User: Which surface does this 94-residue minibinder cover on the Obg domain of the GTPase Obg from Corynebacterium urealyticum?

Target: SQFVDRVVLHLKAGDGGNGCNSVRREKFMPLGGPDGGNGGHGGDIVLEVDPQVHTLLDFRFSPHVRAERGNNGAGDDRHGARGKDLTLHVPPGTVVIDEDGEVLADLVSPGQKVIVAQGGFGGLGNASLASKTRKAPGFALLGEPGEQKDVTLELKSM

Starting binder: MSLDERLAERVKEILKELAEEFPVLRLILEALERGGQVPFFQFPEELRRMVEAMESYRGELEEILKEGGEEAREAAEFYEMIIEAGRKYLSLRE

Predicted complex (target, then binder):
């Protein structure tokens, strides 16, 4: 008889961190140039083929998957750290299906990887937006949300 | 009202009219008042159109800079800063 294992995962990749809006303070110049750093990229959600994994059962107990947010930028040109990627291990023969029913990946080879939800870009800090005059714009850019989506994992029959 | 003040006011009028047409510009102008962050990612096509519309006034801005003083120069520099922020964002997403 055939065995088919199927699970729906609810994925939320990490949001990008916000850009910082700040102005450098210098001892003898009260208005320095912009020094706000960029936000960090949000973490991706990755599937990796692991031959020692034989079933999708663990995902039925934990179907909500969230990767780490990128950190916000800060003053002194401090860029936020990238959020950590989250890697989930799946059996060889796992097919990844999106919300529209399209096959995103057919995961066969040990060590094969696919990003199933992309983290969001970090927002630009005001230092990255500044013109050649080094004037401080009064704003920075918001971090971009990470992908939020469902995917279906389906283990092909033996 | 001095010529310089009139020319600076003209630049501000252009920004006001554009902010009625482009909501992202309204958000930029609000963030400039309060020192916040702007969600450019929500408006990629609008941002492109905004930059193009702002560039269409380049000839008038050049005339303003020829005739204006410090206030007109500050207004034009502010206008250009918005264009540059839009372009920097868009170039990173190409």
């Amino acid at each position: 008889s055939q065995f088919v294992d199927r699970v729906v995962l609810h994925l939320k990749a990490g949001d990008g961190g916000n850009g910082c809006n700040s102005v450098r303070r210098e001892k003898f110049m009260p208005l320095g140039g912009p020094d706000g750093g960029n936000g960090g990229h949000g973490g991706d959600i990755v599937l990796e083929v692991d031959p020692q994994v034989h079933t999708l059962l663990d995902f039925r107990f934990s179907p909500h998957v969230r990767a780490e947010r990128g950190n916000n930028g800060a003053g002194d040109d401090r860029h936020g750290a990238r959020g950590k990627d989250l890697t989930l291990h799946v059996p060889p023969g796992t097919v990844v299906i999106d919300e529209d029913g399209e096959v995103l990946a057919d995961l066969v080879s040990p060590g094969q990887k696919v990003i199933v939800a992309q983290g969001g870009f970090g927002g630009l800090g005001n230092a990255s937006l500044a013109s050649k005059t080094r004037k401080a714009p009064g704003f920075a850019l918001l971090g971009e949300p990470g992908e939020q989506k469902d995917v279906t994992l389906e283990l092909k029959s033996m | 009202m001095s010529l310089d003040e009139r020319l600076a006011e003209r630049v501000k009028e252009i920004l006001k009219e554009l902010a009625e047409e482009f909501p992202v510009l309204r958000l930029i102008l609000e963030a400039l008042e309060r020192g916040g962050q702007v969600p450019f990612f929500q408006f990629p096509e609008e941002l492109r159109r905004m930059v193009e519309a702002m560039e269409s006034y380049r000839g008038e801005l050049e005339e303003i800079l020829k005739e204006g003083g410090e206030e007109a120069r500050e207004a034009a520099e502010f206008y250009e800063m918005i264009i540059e922020a839009g372009r920097k964002y868009l170039s990173l997403r190409e």

Advisor: Mostly a loop, target P137 to P145. Binder loop residues G36 and V38 form backbone hydrogen bonds with it, while binder helices 2 and 4 flank target F139. All structures and binding effects here are computed, not measured. Each mutant is compared with the parent, the best design so far.

User: True or false: combining A31W, Q37V, V38L and F40Y strengthens binding.

Advisor: False; predicted binding gets far weaker. In the parent, Q37 hydrogen-bonds to the backbone of target G19, while binder V38, F40 and, marginally, A31 touch target F139. The mutant cannot be placed reliably, so crowding around that ring is only a guess.

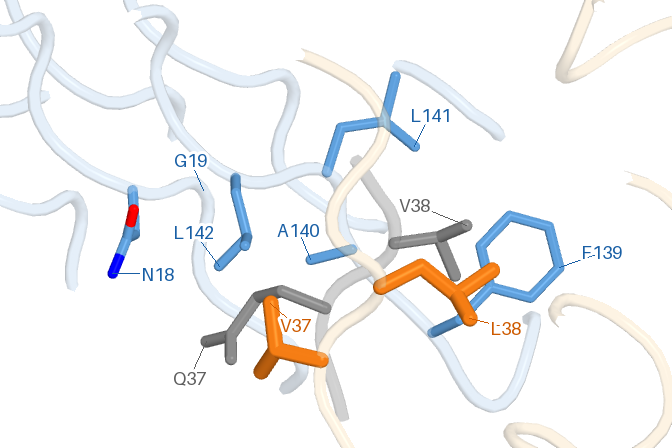
Q37V and V38L near target G19 and F139 to L142, with old side chains gray, new ones orange and target residues blue. The close-ups each come from a single predicted structure, whose polar contacts are dashed; the text counts only contacts that most of the models share.

User: If the parent acquires F41Y, which direction does binding move?

Advisor: Downward, the prediction says. This loop ring keeps target E144 and P145 but loses G143, and binder A85 leaves target F139. The added hydroxyl may shift how the ring sits in this parent.

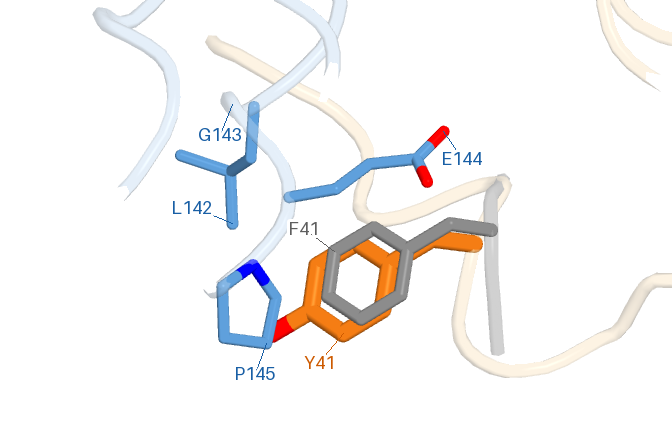
F41Y beside target G143, E144 and P145.

User: If G35L and G36F are the only differences, does binding remain the same?

Advisor: No, it is predicted to fall sharply. Binder position 36 loses its backbone hydrogen bond to target A140, and position 35 moves from grazing target N21 and G138 to resting against K27. The glycines may permit a turn that these bulky replacements disfavor.

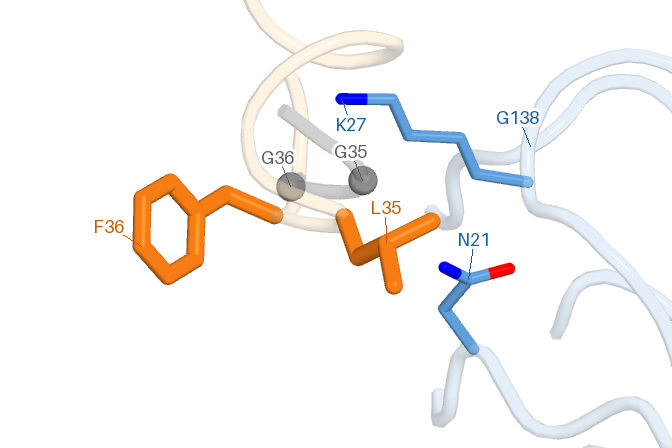
G35L and G36F with target N21, K27 and G138.

User: True or false: P39Y strengthens binding.

Advisor: False; modelled binding gets much weaker. Binder P39 rests on target L142, and the mutant has no dependable bound arrangement. Proline probably holds the loop in shape, or tyrosine may simply be too large.

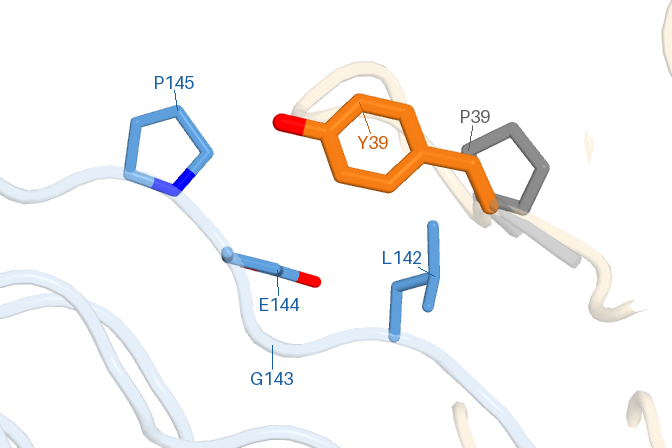
P39Y near target L142 to P145.

User: Suppose the parent acquires I28L and F41N. Which way does binding go?

Advisor: Far downward, as computed. Binder L28 in helix 2 still meets target F139, but N41 keeps only target E144 of the ring's partners. Binder P39 and F40 also lose target L142 and F139, respectively. The loop seems to loosen, though neither substitution can be blamed alone.

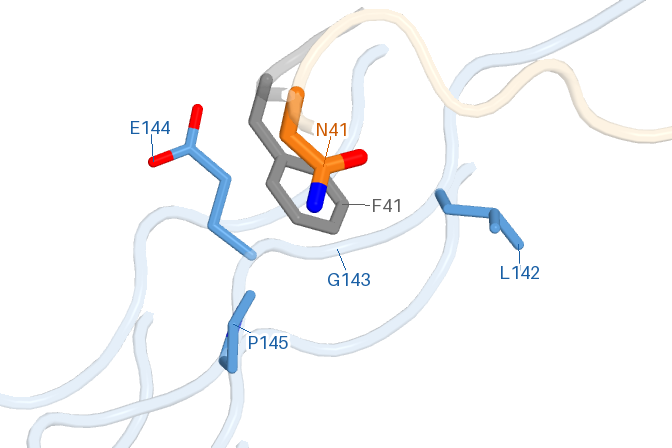
F41N beside target G143, E144 and P145.

User: With only L32A, Q37R, E80L and E84D changed, does binding stay the same?

Advisor: No, predicted binding increases, and this mutant becomes the parent. Binder R37 keeps the hydrogen bond to target G19 and trades L141 for N18. The shorter A32 in helix 2 and D84 in helix 4 draw back from target F139 and S131, respectively, while binder position 80 has no steady contact either way. Arginine's reach or relief of crowding could explain the gain.

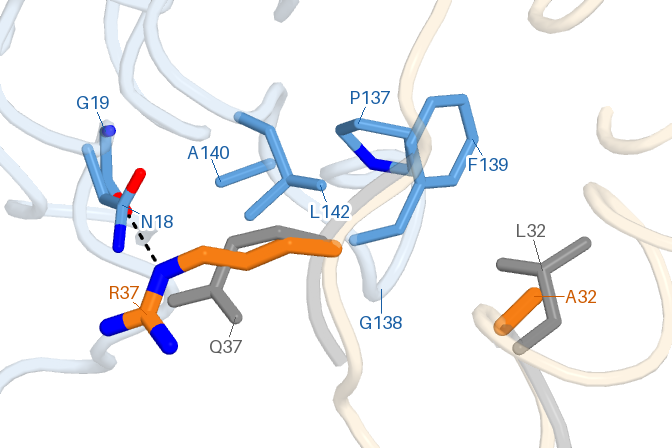
Q37R and L32A with target N18, G19, F139 and A140.

User: True or false: R37I strengthens binding.

Advisor: False; computed binding gets weaker. Isoleucine still lies against target N18, A140 and L142, but its side chain cannot donate a hydrogen bond to the G19 backbone, which likely explains the loss.

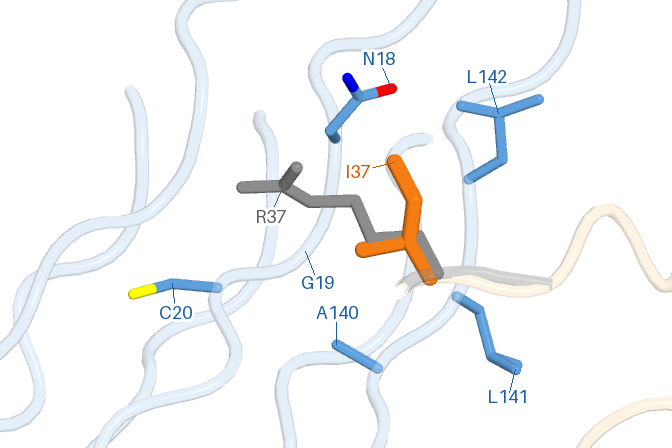
R37I among target N18, G19, A140 and L142.

User: If the parent takes on G36L, F40W, L80Q and L92W, where does binding move?

Advisor: Downward, by prediction. Binder L36 and W40 keep their predecessors' contacts, while on helix 4, Q80 reaches target R134 and W92 adds target F121. However, binder G35 loses a backbone hydrogen bond to target N21, and binder M81 leaves target F139. A disturbed turn may outweigh the added packing.

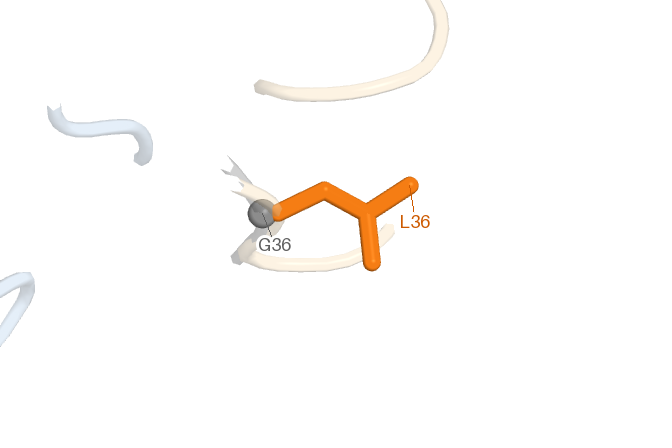
G36L, with no target residue near enough to draw.

User: If F41N and M81A are the only differences, does binding remain the same?

Advisor: Yes, it is expected to stay about level, so the parent stands. Binder N41 gives up target G143 and P145. On helix 4, A81 trades target F139 for R134, while binder F78 and A85 gain target P137 and F139, respectively. A loss and a gain may be cancelling.

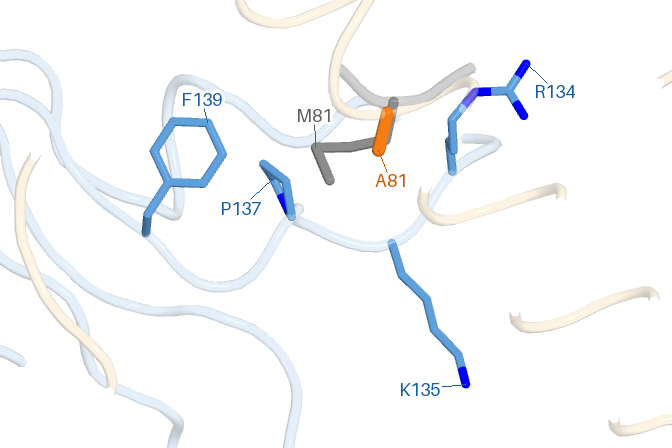
M81A near target R134, P137 and F139.

User: True or false: P23E with F41Y strengthens binding.

Advisor: True, predicted binding improves slightly, and both carry forward. Position 23 in binder helix 2 has no lasting target contact before or after. Binder Y41 now retains target G143 along with E144 and P145, unlike in the earlier F41Y mutant. These unchanged contacts do not explain the gain.

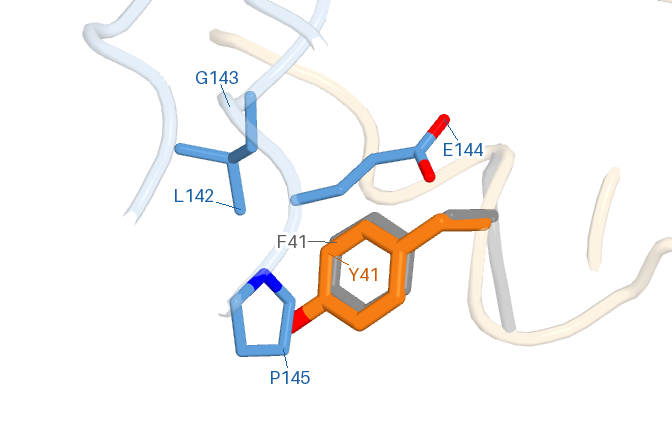
F41Y alongside target L142 to P145.

User: Suppose the parent acquires R37Q, V38F, E77M and F78W. Which direction does binding take?

Advisor: Downward, as modelled. Binder Q37 and F38 preserve their positions' hydrogen bonds. On helix 4, M77 gains packing against target T133 and K135, and W78 hydrogen-bonds to the target P137 backbone. Yet binder G35, Y41 and R93 lose target N21, G143 and F121, respectively, suggesting that added bulk shifts the fit.

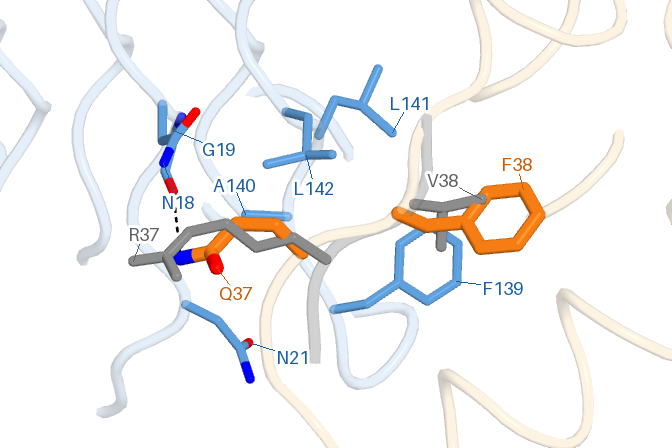
R37Q and V38F with target G19, N21 and F139 to L142.

User: If M81A is the only difference, does binding remain the same?

Advisor: No, computed binding rises slightly, making this the parent. Alanine keeps target P137 and exchanges F139 for R134, while binder A85 picks up target F139. Removing the long methionine plausibly lets helix 4 settle closer.

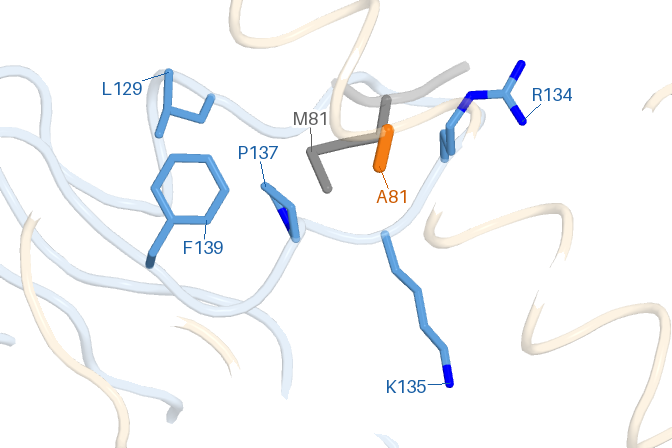
M81A among target L129, R134, P137 and F139.

User: True or false: G35Q with F78M strengthens binding.

Advisor: False; predicted binding gets far weaker. Binder position 35 loses its backbone hydrogen bond to target N21, which pairs with binder G36 instead, and position 78 moves from target P137 to F139. Binder I28, R37 and P39 also lose packing. Glycine's removal may reshape the turn, but F78M could contribute.

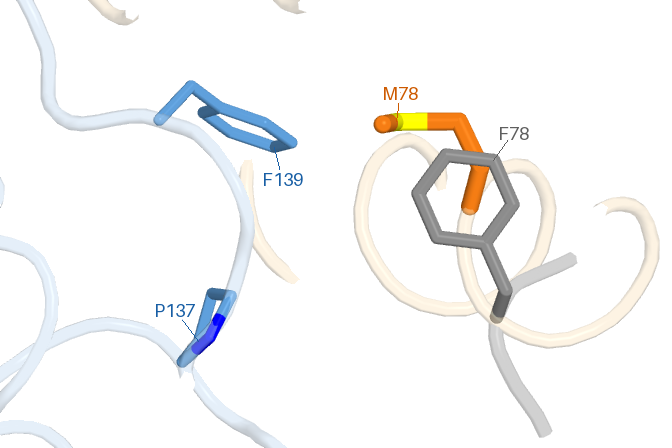
F78M beside target P137 and F139.

User: If the parent acquires A32L and V38I, which way does binding move?

Advisor: Downward, in the prediction. Binder L32 only brushes the target, as alanine does, and I38 keeps valine's contacts. Between them, binder G35 and G36 lose their hydrogen bonds to target N21 and A140, so the larger side chains may displace the turn.

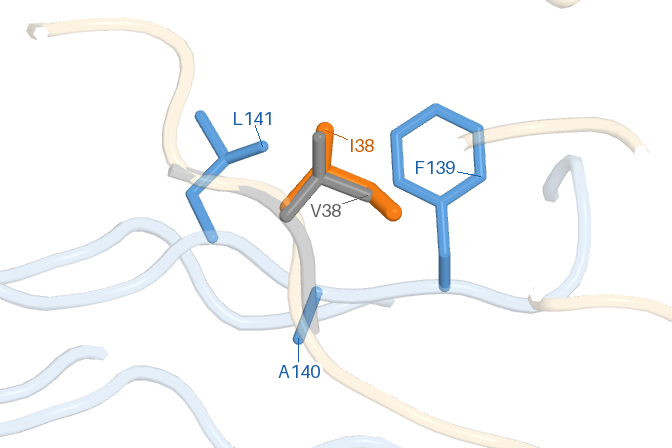
V38I next to target F139, A140 and L141.

User: With D84S as the only difference, does binding stay the same?

Advisor: Yes, predicted binding is essentially unchanged, and the parent stays. Serine gives up aspartate's salt bridge to target R134, but binder E62 forms one instead, perhaps compensating.

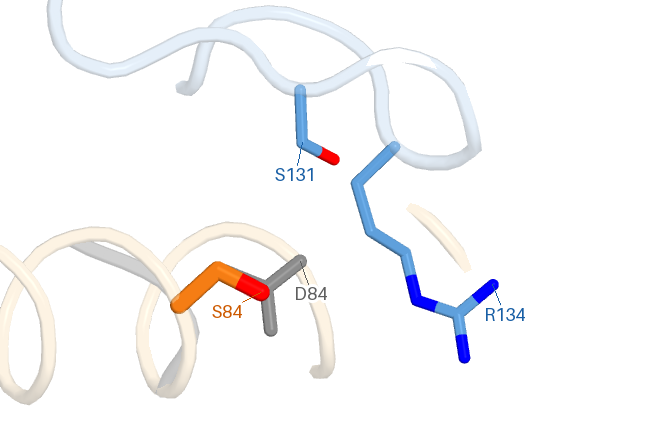
D84S near target S131 and R134.

User: Which design is best overall, and what does this target want?

Advisor: The best carries P23E, L32A, Q37R, F41Y, E80L, M81A and E84D. It is predicted to bind far better than the start, with a confidently modelled interface.

Final binder: MSLDERLAERVKEILKELAEEFEVLRLILEAAERGGRVPFYQFPEELRRMVEAMESYRGELEEILKEGGEEAREAAEFYLAIIDAGRKYLSLRE

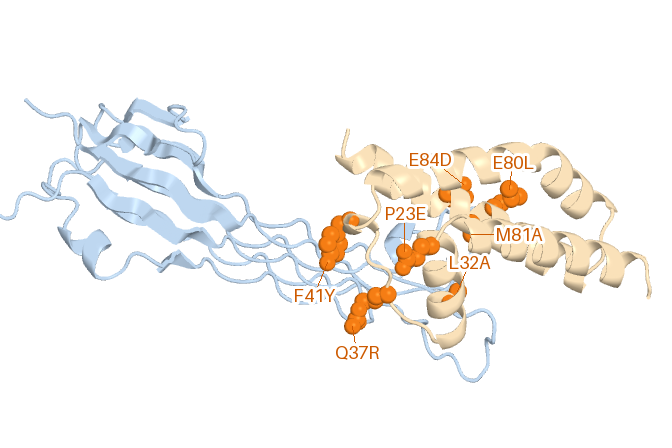
The whole final complex, with the target pale blue, the binder pale orange and side chains that differ from the start as orange spheres.

The predictions favor a binder loop whose backbone hydrogen-bonds to target N21, A140 and L142. That loop has glycines at 35 and 36, a long polar side chain such as arginine at 37, compact valine at 38, proline at 39, and aromatic rings at 40 and 41.

Around it, they favor hydrophobic cover of target F139 by binder I28 and A85, a small residue at 81, and possibly one at 32. Binder Y89 and R93 supply polar partners for target E144. Binder E77 and D84 pair with target R134, though the aspartate appears dispensable. The changes to avoid are isoleucine at 37 and extra bulk in or beside the glycine turn, since mutants that break its backbone hydrogen bonds are predicted to bind more weakly even when they gain packing elsewhere.